Student: How does this 84-residue minibinder sit on its target, an acyl carrier protein from Amycolatopsis?

The target sequence is MNELAATDRESVCRWLTEHIARHRKADPATIGPDVPLAAYGLDSVLAVTLVADIEERYDLLLEPDTLWEYRTIALLADLVSARLNATTDSPGPG

The starting design is SAAYAARVAAMSPEEFLELLLEHFRPVIEELRRQGIRVEEEEVRRMIAEFSGEERGAILRQHERRPEAGRRASLQILREWRARQ

The predicted pose of the binder on its target:
């Protein structure tokens, strides 16, 4: 189950939506995948924290300023799913 | 990564604060070169406002990617000061 969820772009979107909603204390239904994250009041501390949470959840290495380029949930899901597909053929970094 | 997380979890709150402050010192110097004076006491107050999760995230980024971590910390400090 979790292996399919980890590689599925849609499940990454879902996890990000719920995770951001929890940090914002908001209904996940109000969080849109194509809305710039800055519109939800995400400051740089929360952005660094979100990046670290993604790294931990999916065992990835990302730049702390990733959200400057990948400014929406949809873009982040694209990045994460692409990284996960690239790492399935390689030994882990650890 | 599990070993790193265990090491960070073993630090006292005071050790954590001092370690984060060390990583902010180059950021303070950069702001000073730009003509913006920032005292270490100000940065301690800012760090005290972060949750444990936030402190850990900032520290991890500094440890893994020092240059990007410094850029993120500069932005964090600028945003915090703008709200004071």
């Amino acid at each position: 189950m979790n292996e399919l969820a980890a590689t599925d772009r849609e499940s990454v979107c879902r996890w990000l939506t719920e995770h951001i909603a929890r940090h914002r204390k908001a209904d996940p239904a109000t969080i849109g995948p194509d809305v710039p994250l800055a519109a939800y009041g995400l400051d740089s501390v929360l952005a660094v924290t979100l990046v670290a949470d993604i790294e931990e959840r999916y065992d990835l290495l990302l730049e702390p300023d990733t959200l400057w380029e990948y400014r929406t949930i949809a873009l982040l899901a694209d990045l994460v799913s692409a990284r996960l597909n690239a790492t399935t053929d390689s030994p882990g970094p650890g | 990564s599990a070993a790193y997380a265990a090491r960070v979890a073993a630090m006292s709150p005071e050790e954590f604060l001092e370690l984060l402050l060390e990583h902010f010192r180059p950021v303070i110097e950069e702001l000073r070169r730009q003509g913006i004076r920032v005292e270490e006491e100000e940065v301690r107050r800012m760090i005290a406002e972060f949750s444990g999760e936030e402190r850990g995230a900032i520290l991890r980024q500094h440890e893994r990617r020092p240059e990007a971590g410094r850029r993120a910390s500069l932005q964090i400090l600028r945003e915090w000061r703008a709200r004071q």

Tutor: All structures and outcomes here are computed predictions, with no experimental measurement behind them. The binder presents helices 4 and 5. Its F50, E54, A57 and I76 gather around the target's V45, V48 and T49, while its Q61 and A68 rest against target P64. Binder E79 hydrogen bonds to target S44, and binder R71 and R83 form salt bridges with target D65 and D43. We compare each variant with the best design so far, called the reference.

Student: What does E54L do in helix 4?

Tutor: It is predicted to leave binding about the same. Binder E54 lies against target V45, and leucine also reaches V48. However, binder F50 loses touch with V45, and binder E53 and A57 with target T49. The gains and losses may cancel, and the reference stays.

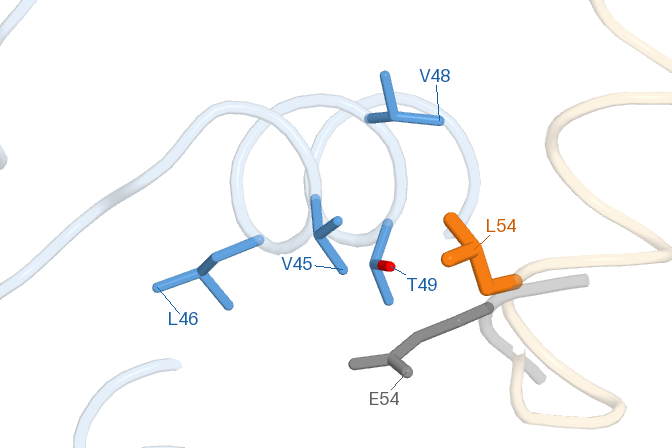
E54L near target V45, L46, V48 and T49, with the old side chain gray, the new one orange and target residues blue. Here and below, any dashes link polar atoms that lie close in one sampled model; some don't hold up in repeat predictions, and the text doesn't count them.

Student: And I76W, in helix 5?

Tutor: That variant underperforms in silico by a wide margin. Binder I76 fits against the target's S44 and V45, whereas with tryptophan the binder has no reliably predicted placement. The large ring probably cannot fit where isoleucine does. I76 is kept.

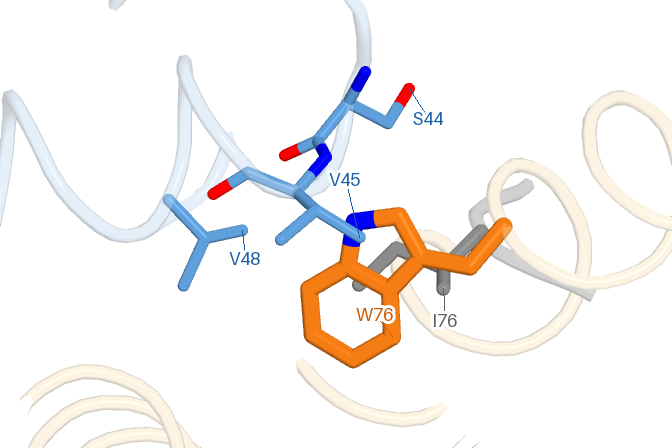
I76W, laid onto the earlier design's pose, with target S44, V45 and V48.

Student: What about A57I?

Tutor: It is expected to be a weaker binder. Binder A57 sits in helix 4 against target V48 and T49, and with isoleucine the docking becomes uncertain. Hydrophobic neighbors do not guarantee spare room, and a branched side chain may hold the helix off the surface. Alanine stays.

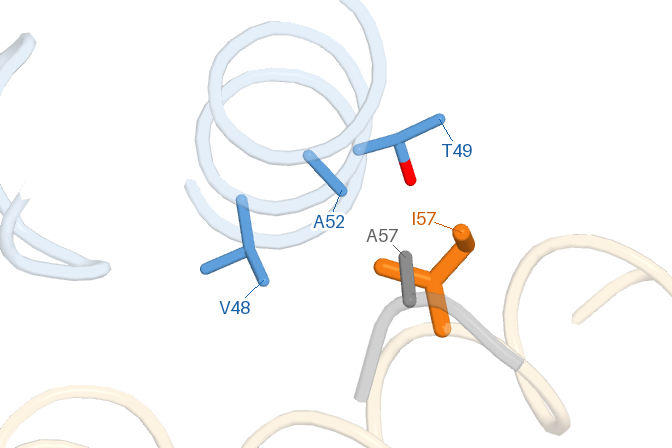
A57I with target V48, T49 and A52.

Student: How does R60K compare?

Tutor: It performs on a par with the reference in silico. In this design, R60 of binder helix 4 only grazes target A52, E55 and E56. Lysine keeps the positive charge and forms a salt bridge with E55, but that brings no clear advantage, so arginine remains.

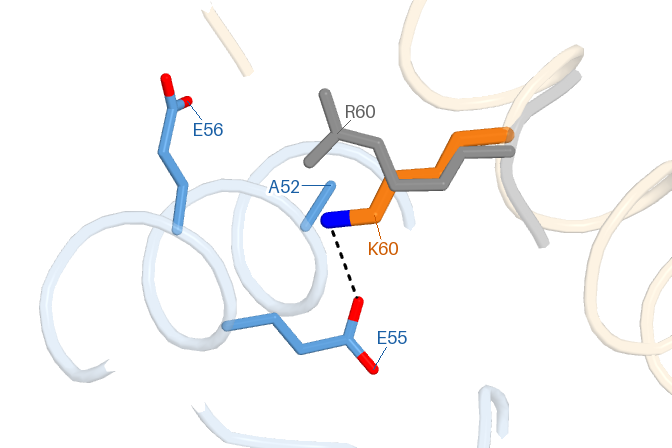
R60K with target A52, E55 and E56.

Student: What happens with Q61F, one residue along?

Tutor: This edit is predicted to strengthen binding greatly. Binder Q61 hydrogen bonds to target E55 and touches P64. Phenylalanine gives up the hydrogen bond but spans the target's V48, V51 and P64, and covering that nonpolar patch is the likely benefit. Its neighbors adjust too: binder I58 meets target V48, binder R60 pairs with target D53, and binder R64 hydrogen bonds to the backbone of target L60. This variant becomes the reference.

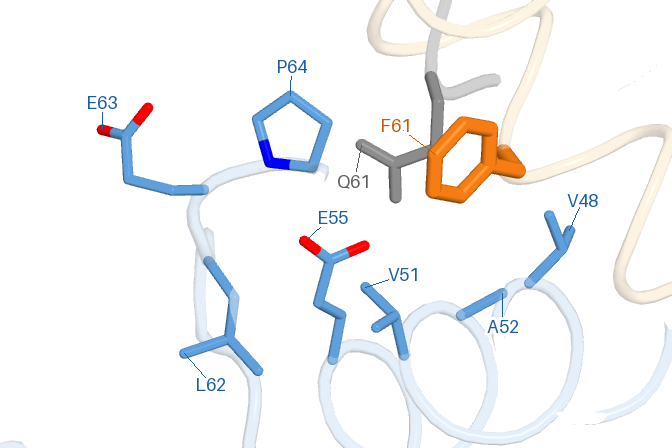
Q61F with target V48, V51, A52, E55, L62, E63 and P64.

Student: Starting from there, what does F61T give?

Tutor: It underperforms the new reference in silico. Threonine still touches target P64 but no longer reaches V48 or V51. Binder I58 also leaves V48, and the salt bridges from binder E53 to target R22 and from binder R60 to target D53 disappear. Like glutamine, threonine seems a poorer cover for this patch than an aromatic ring, so F61 is retained.

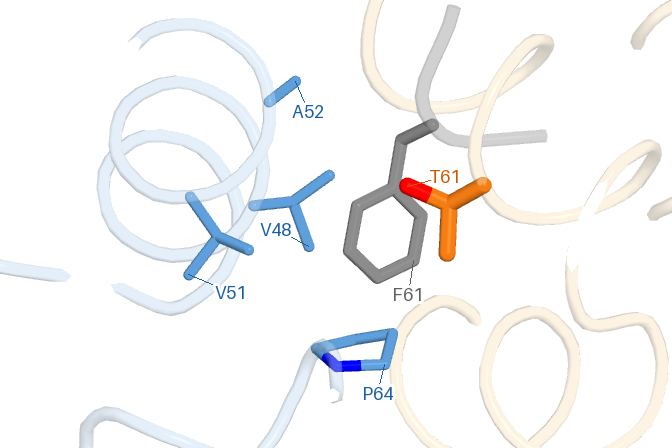
F61T with target V48, V51, A52 and P64.

Student: What of A5R, over in helix 1?

Tutor: Predicted binding is essentially unchanged. Binder A5 has no lasting contact with the target, while arginine reaches target E56 and makes a salt bridge. An exposed ion pair competes with water, which may be why it adds so little. The edit is not carried forward.

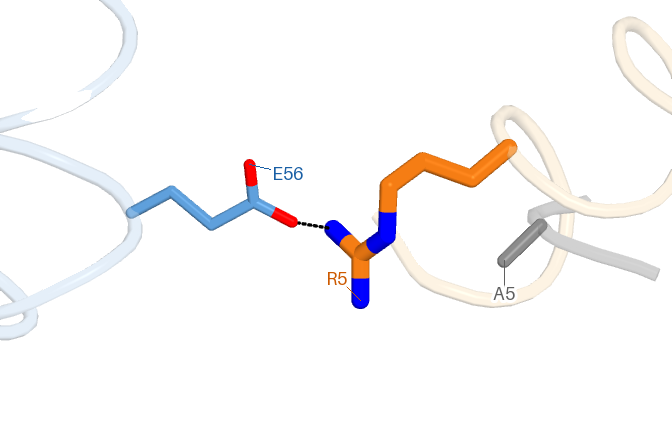
A5R with target E56.

Student: And reversing a charge with R64E?

Tutor: That is predicted to weaken binding. Binder R64, in helix 4, lies along target E55 and L61, forms a salt bridge with E55 and hydrogen bonds to the L60 backbone. Glutamate keeps none of this, and the binder's E53 and R60 also lose their bridges to target R22 and D53. A negative charge is probably unwelcome beside E55. We keep R64.

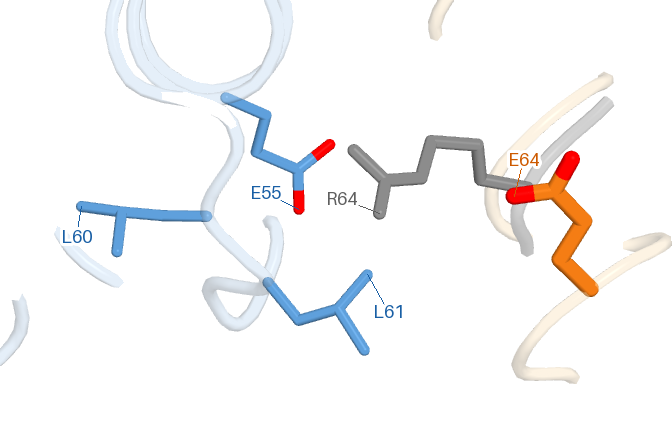
R64E with target E55, L60 and L61.

Student: Where does Q75E land?

Tutor: It comes out level with the reference in silico. Binder Q75, in helix 5, now just brushes target S44, and glutamate does the same. With so little contact, the added charge seems to matter little, and the reference is unchanged.

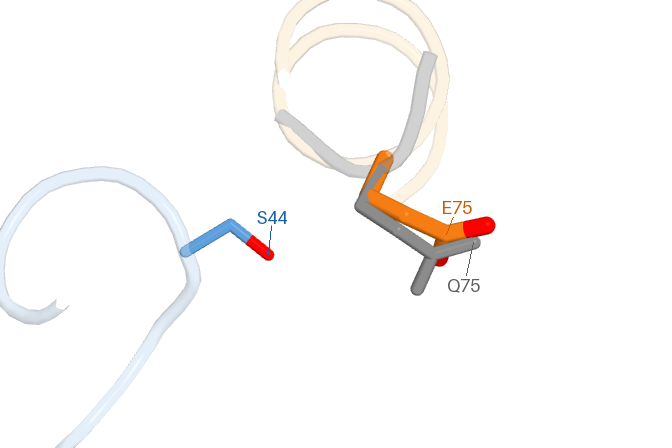
Q75E with target S44.

Student: Back at position 60, how does R60Y fare?

Tutor: We expect a weaker binder. In the current reference, binder R60 forms salt bridges with target D53 and E56. Tyrosine instead leans on target E55 and hydrogen bonds to it, while binder I58 loses target V48. A neutral ring apparently cannot replace a positive charge on this acidic stretch, so R60 stays.

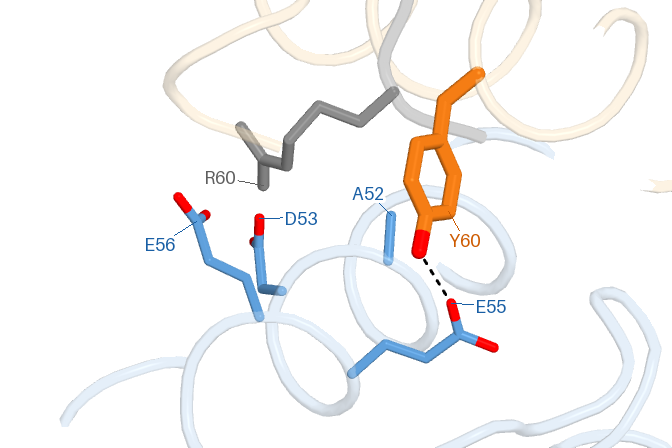
R60Y with target A52, D53, E55 and E56.

Student: And R60N?

Tutor: Binding is predicted to weaken sharply. Asparagine is short and neutral, and it loses the bridges to target D53 and E56 without finding a stable partner. Binder E53, A57 and I58 also lose their contacts with target R22, T49 and V48, respectively. Together with lysine, tolerated in the earlier background, and tyrosine, this suggests that both reach and positive charge matter here. The reference holds.

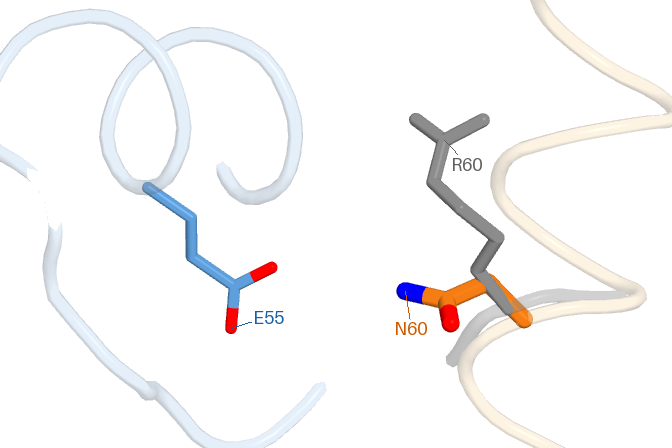
R60N, with the old binder laid onto the new pose and target E55 drawn.

Student: What does R65H do, in the loop after helix 4?

Tutor: It outperforms the reference in silico. Binder R65 makes a salt bridge with target E55, hydrogen bonds to the L62 backbone and touches P64. Histidine gives up the bridge and the backbone bond, but hydrogen bonds to E55 and nestles against both E55 and P64. A compact ring may fit this spot better than a long flexible chain, particularly as binder R64 already pairs with E55. This is the new reference, carrying Q61F/R65H.

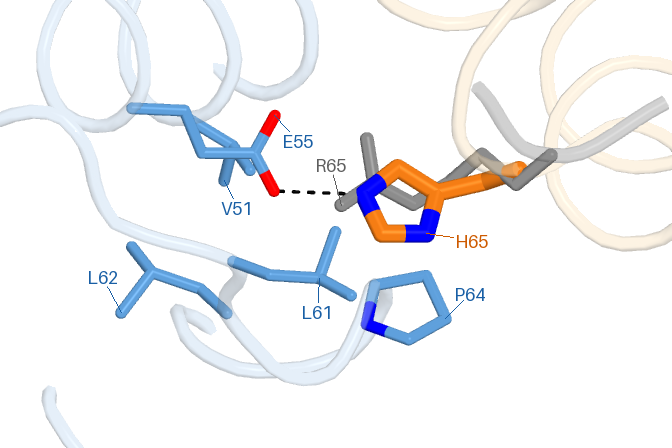
R65H with target V51, E55, L61, L62 and P64.

Student: How does A5R behave in this background?

Tutor: Again, it is predicted to make little difference to binding. Where binder A5 makes no regular contact, arginine now rests against target E56 without a salt bridge. The position seems peripheral, and alanine is kept.

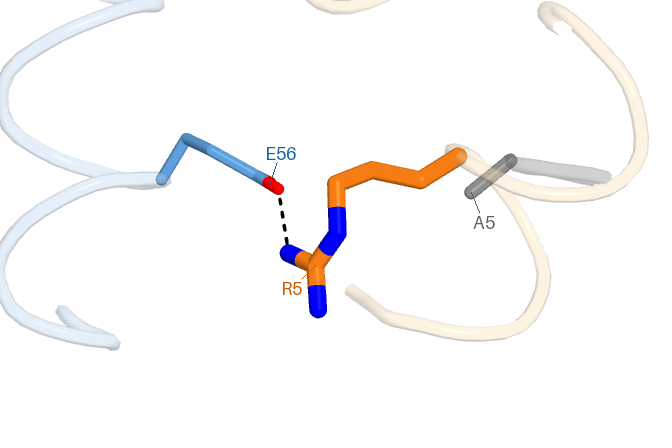
A5R in the updated reference, with target E56.

Student: What about Q34E, in helix 2?

Tutor: The variant is expected to bind about as well as the reference. Neither glutamine nor glutamate at binder position 34 engages the target. Binder E54 picks up a contact with target H23, with no evident benefit, so the edit is left out.

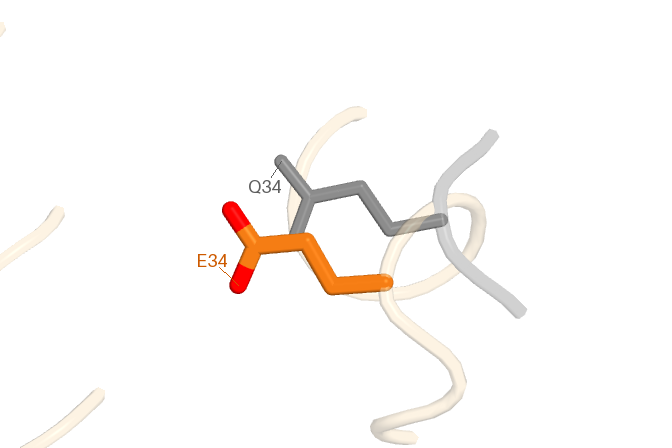
Q34E, with the old binder laid onto the new pose and no target residue close enough to draw.

Student: And M46A, in helix 3?

Tutor: This one underperforms in silico. Neither methionine nor alanine at binder position 46 makes a persistent target contact, and the only gain is binder Q75 touching target S44, so the contacts do not explain the result. Methionine may support the binder's own fold, though that is an inference. M46 is retained.

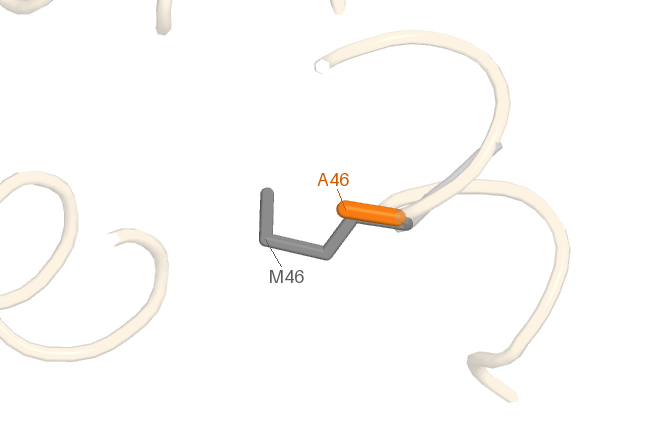
M46A, with no target residue close enough to draw.

Student: What does E67R change?

Tutor: Very little, as far as predicted binding goes. Binder position 67 is in helix 5, but neither glutamate nor arginine settles against the target. Even a charge reversal seems to be tolerated without a partner across the interface, and the reference stays.

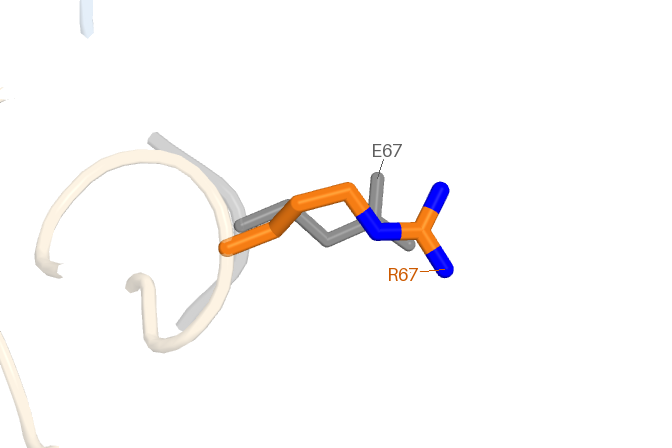
E67R, with no target residue close enough to draw.

Student: So which design is best overall?

Tutor: The one carrying Q61F/R65H. It is expected to be a far stronger binder than the starting design, and its interface is predicted with confidence. The larger step comes from Q61F.

Its sequence is SAAYAARVAAMSPEEFLELLLEHFRPVIEELRRQGIRVEEEEVRRMIAEFSGEERGAILRFHERHPEAGRRASLQILREWRARQ

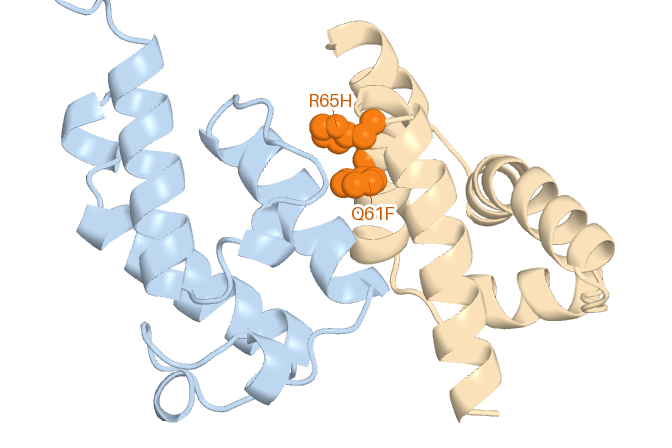
The whole final complex, with the target pale blue, the binder pale orange and the side chains that differ from the start as orange spheres.

Student: What does this target want from a binder?

Tutor: The predictions favor a closely fitted nonpolar center with charged partners around it. At the center, binder position 61 does best with an aromatic ring across target V48, V51 and P64, with binder I58 alongside on V48. Binder position 57 appears to need a small side chain against target T49, and position 76 a moderate aliphatic one against target S44 and V45. Binder F50 and E54 also cover V45, and binder E79 hydrogen bonds to S44, though F50, I58 and E79 are not tested by any edit.

Along the target's acidic stretch, the predictions favor long, positive side chains: binder R60 for D53 and E56, and binder R64 for E55. Histidine is preferred to arginine at binder position 65, against target E55 and P64, and binder E53 supplies a negative partner for target R22.

They disfavor extra bulk at binder positions 57 and 76, the polar residues tried at 61, neutral replacements at 60 and a negative charge at 64. Changing charge at the outlying binder positions 5, 34, 67 and 75 offers little predicted gain. Trimming binder M46 is also best avoided, since a residue can matter without contacting the target.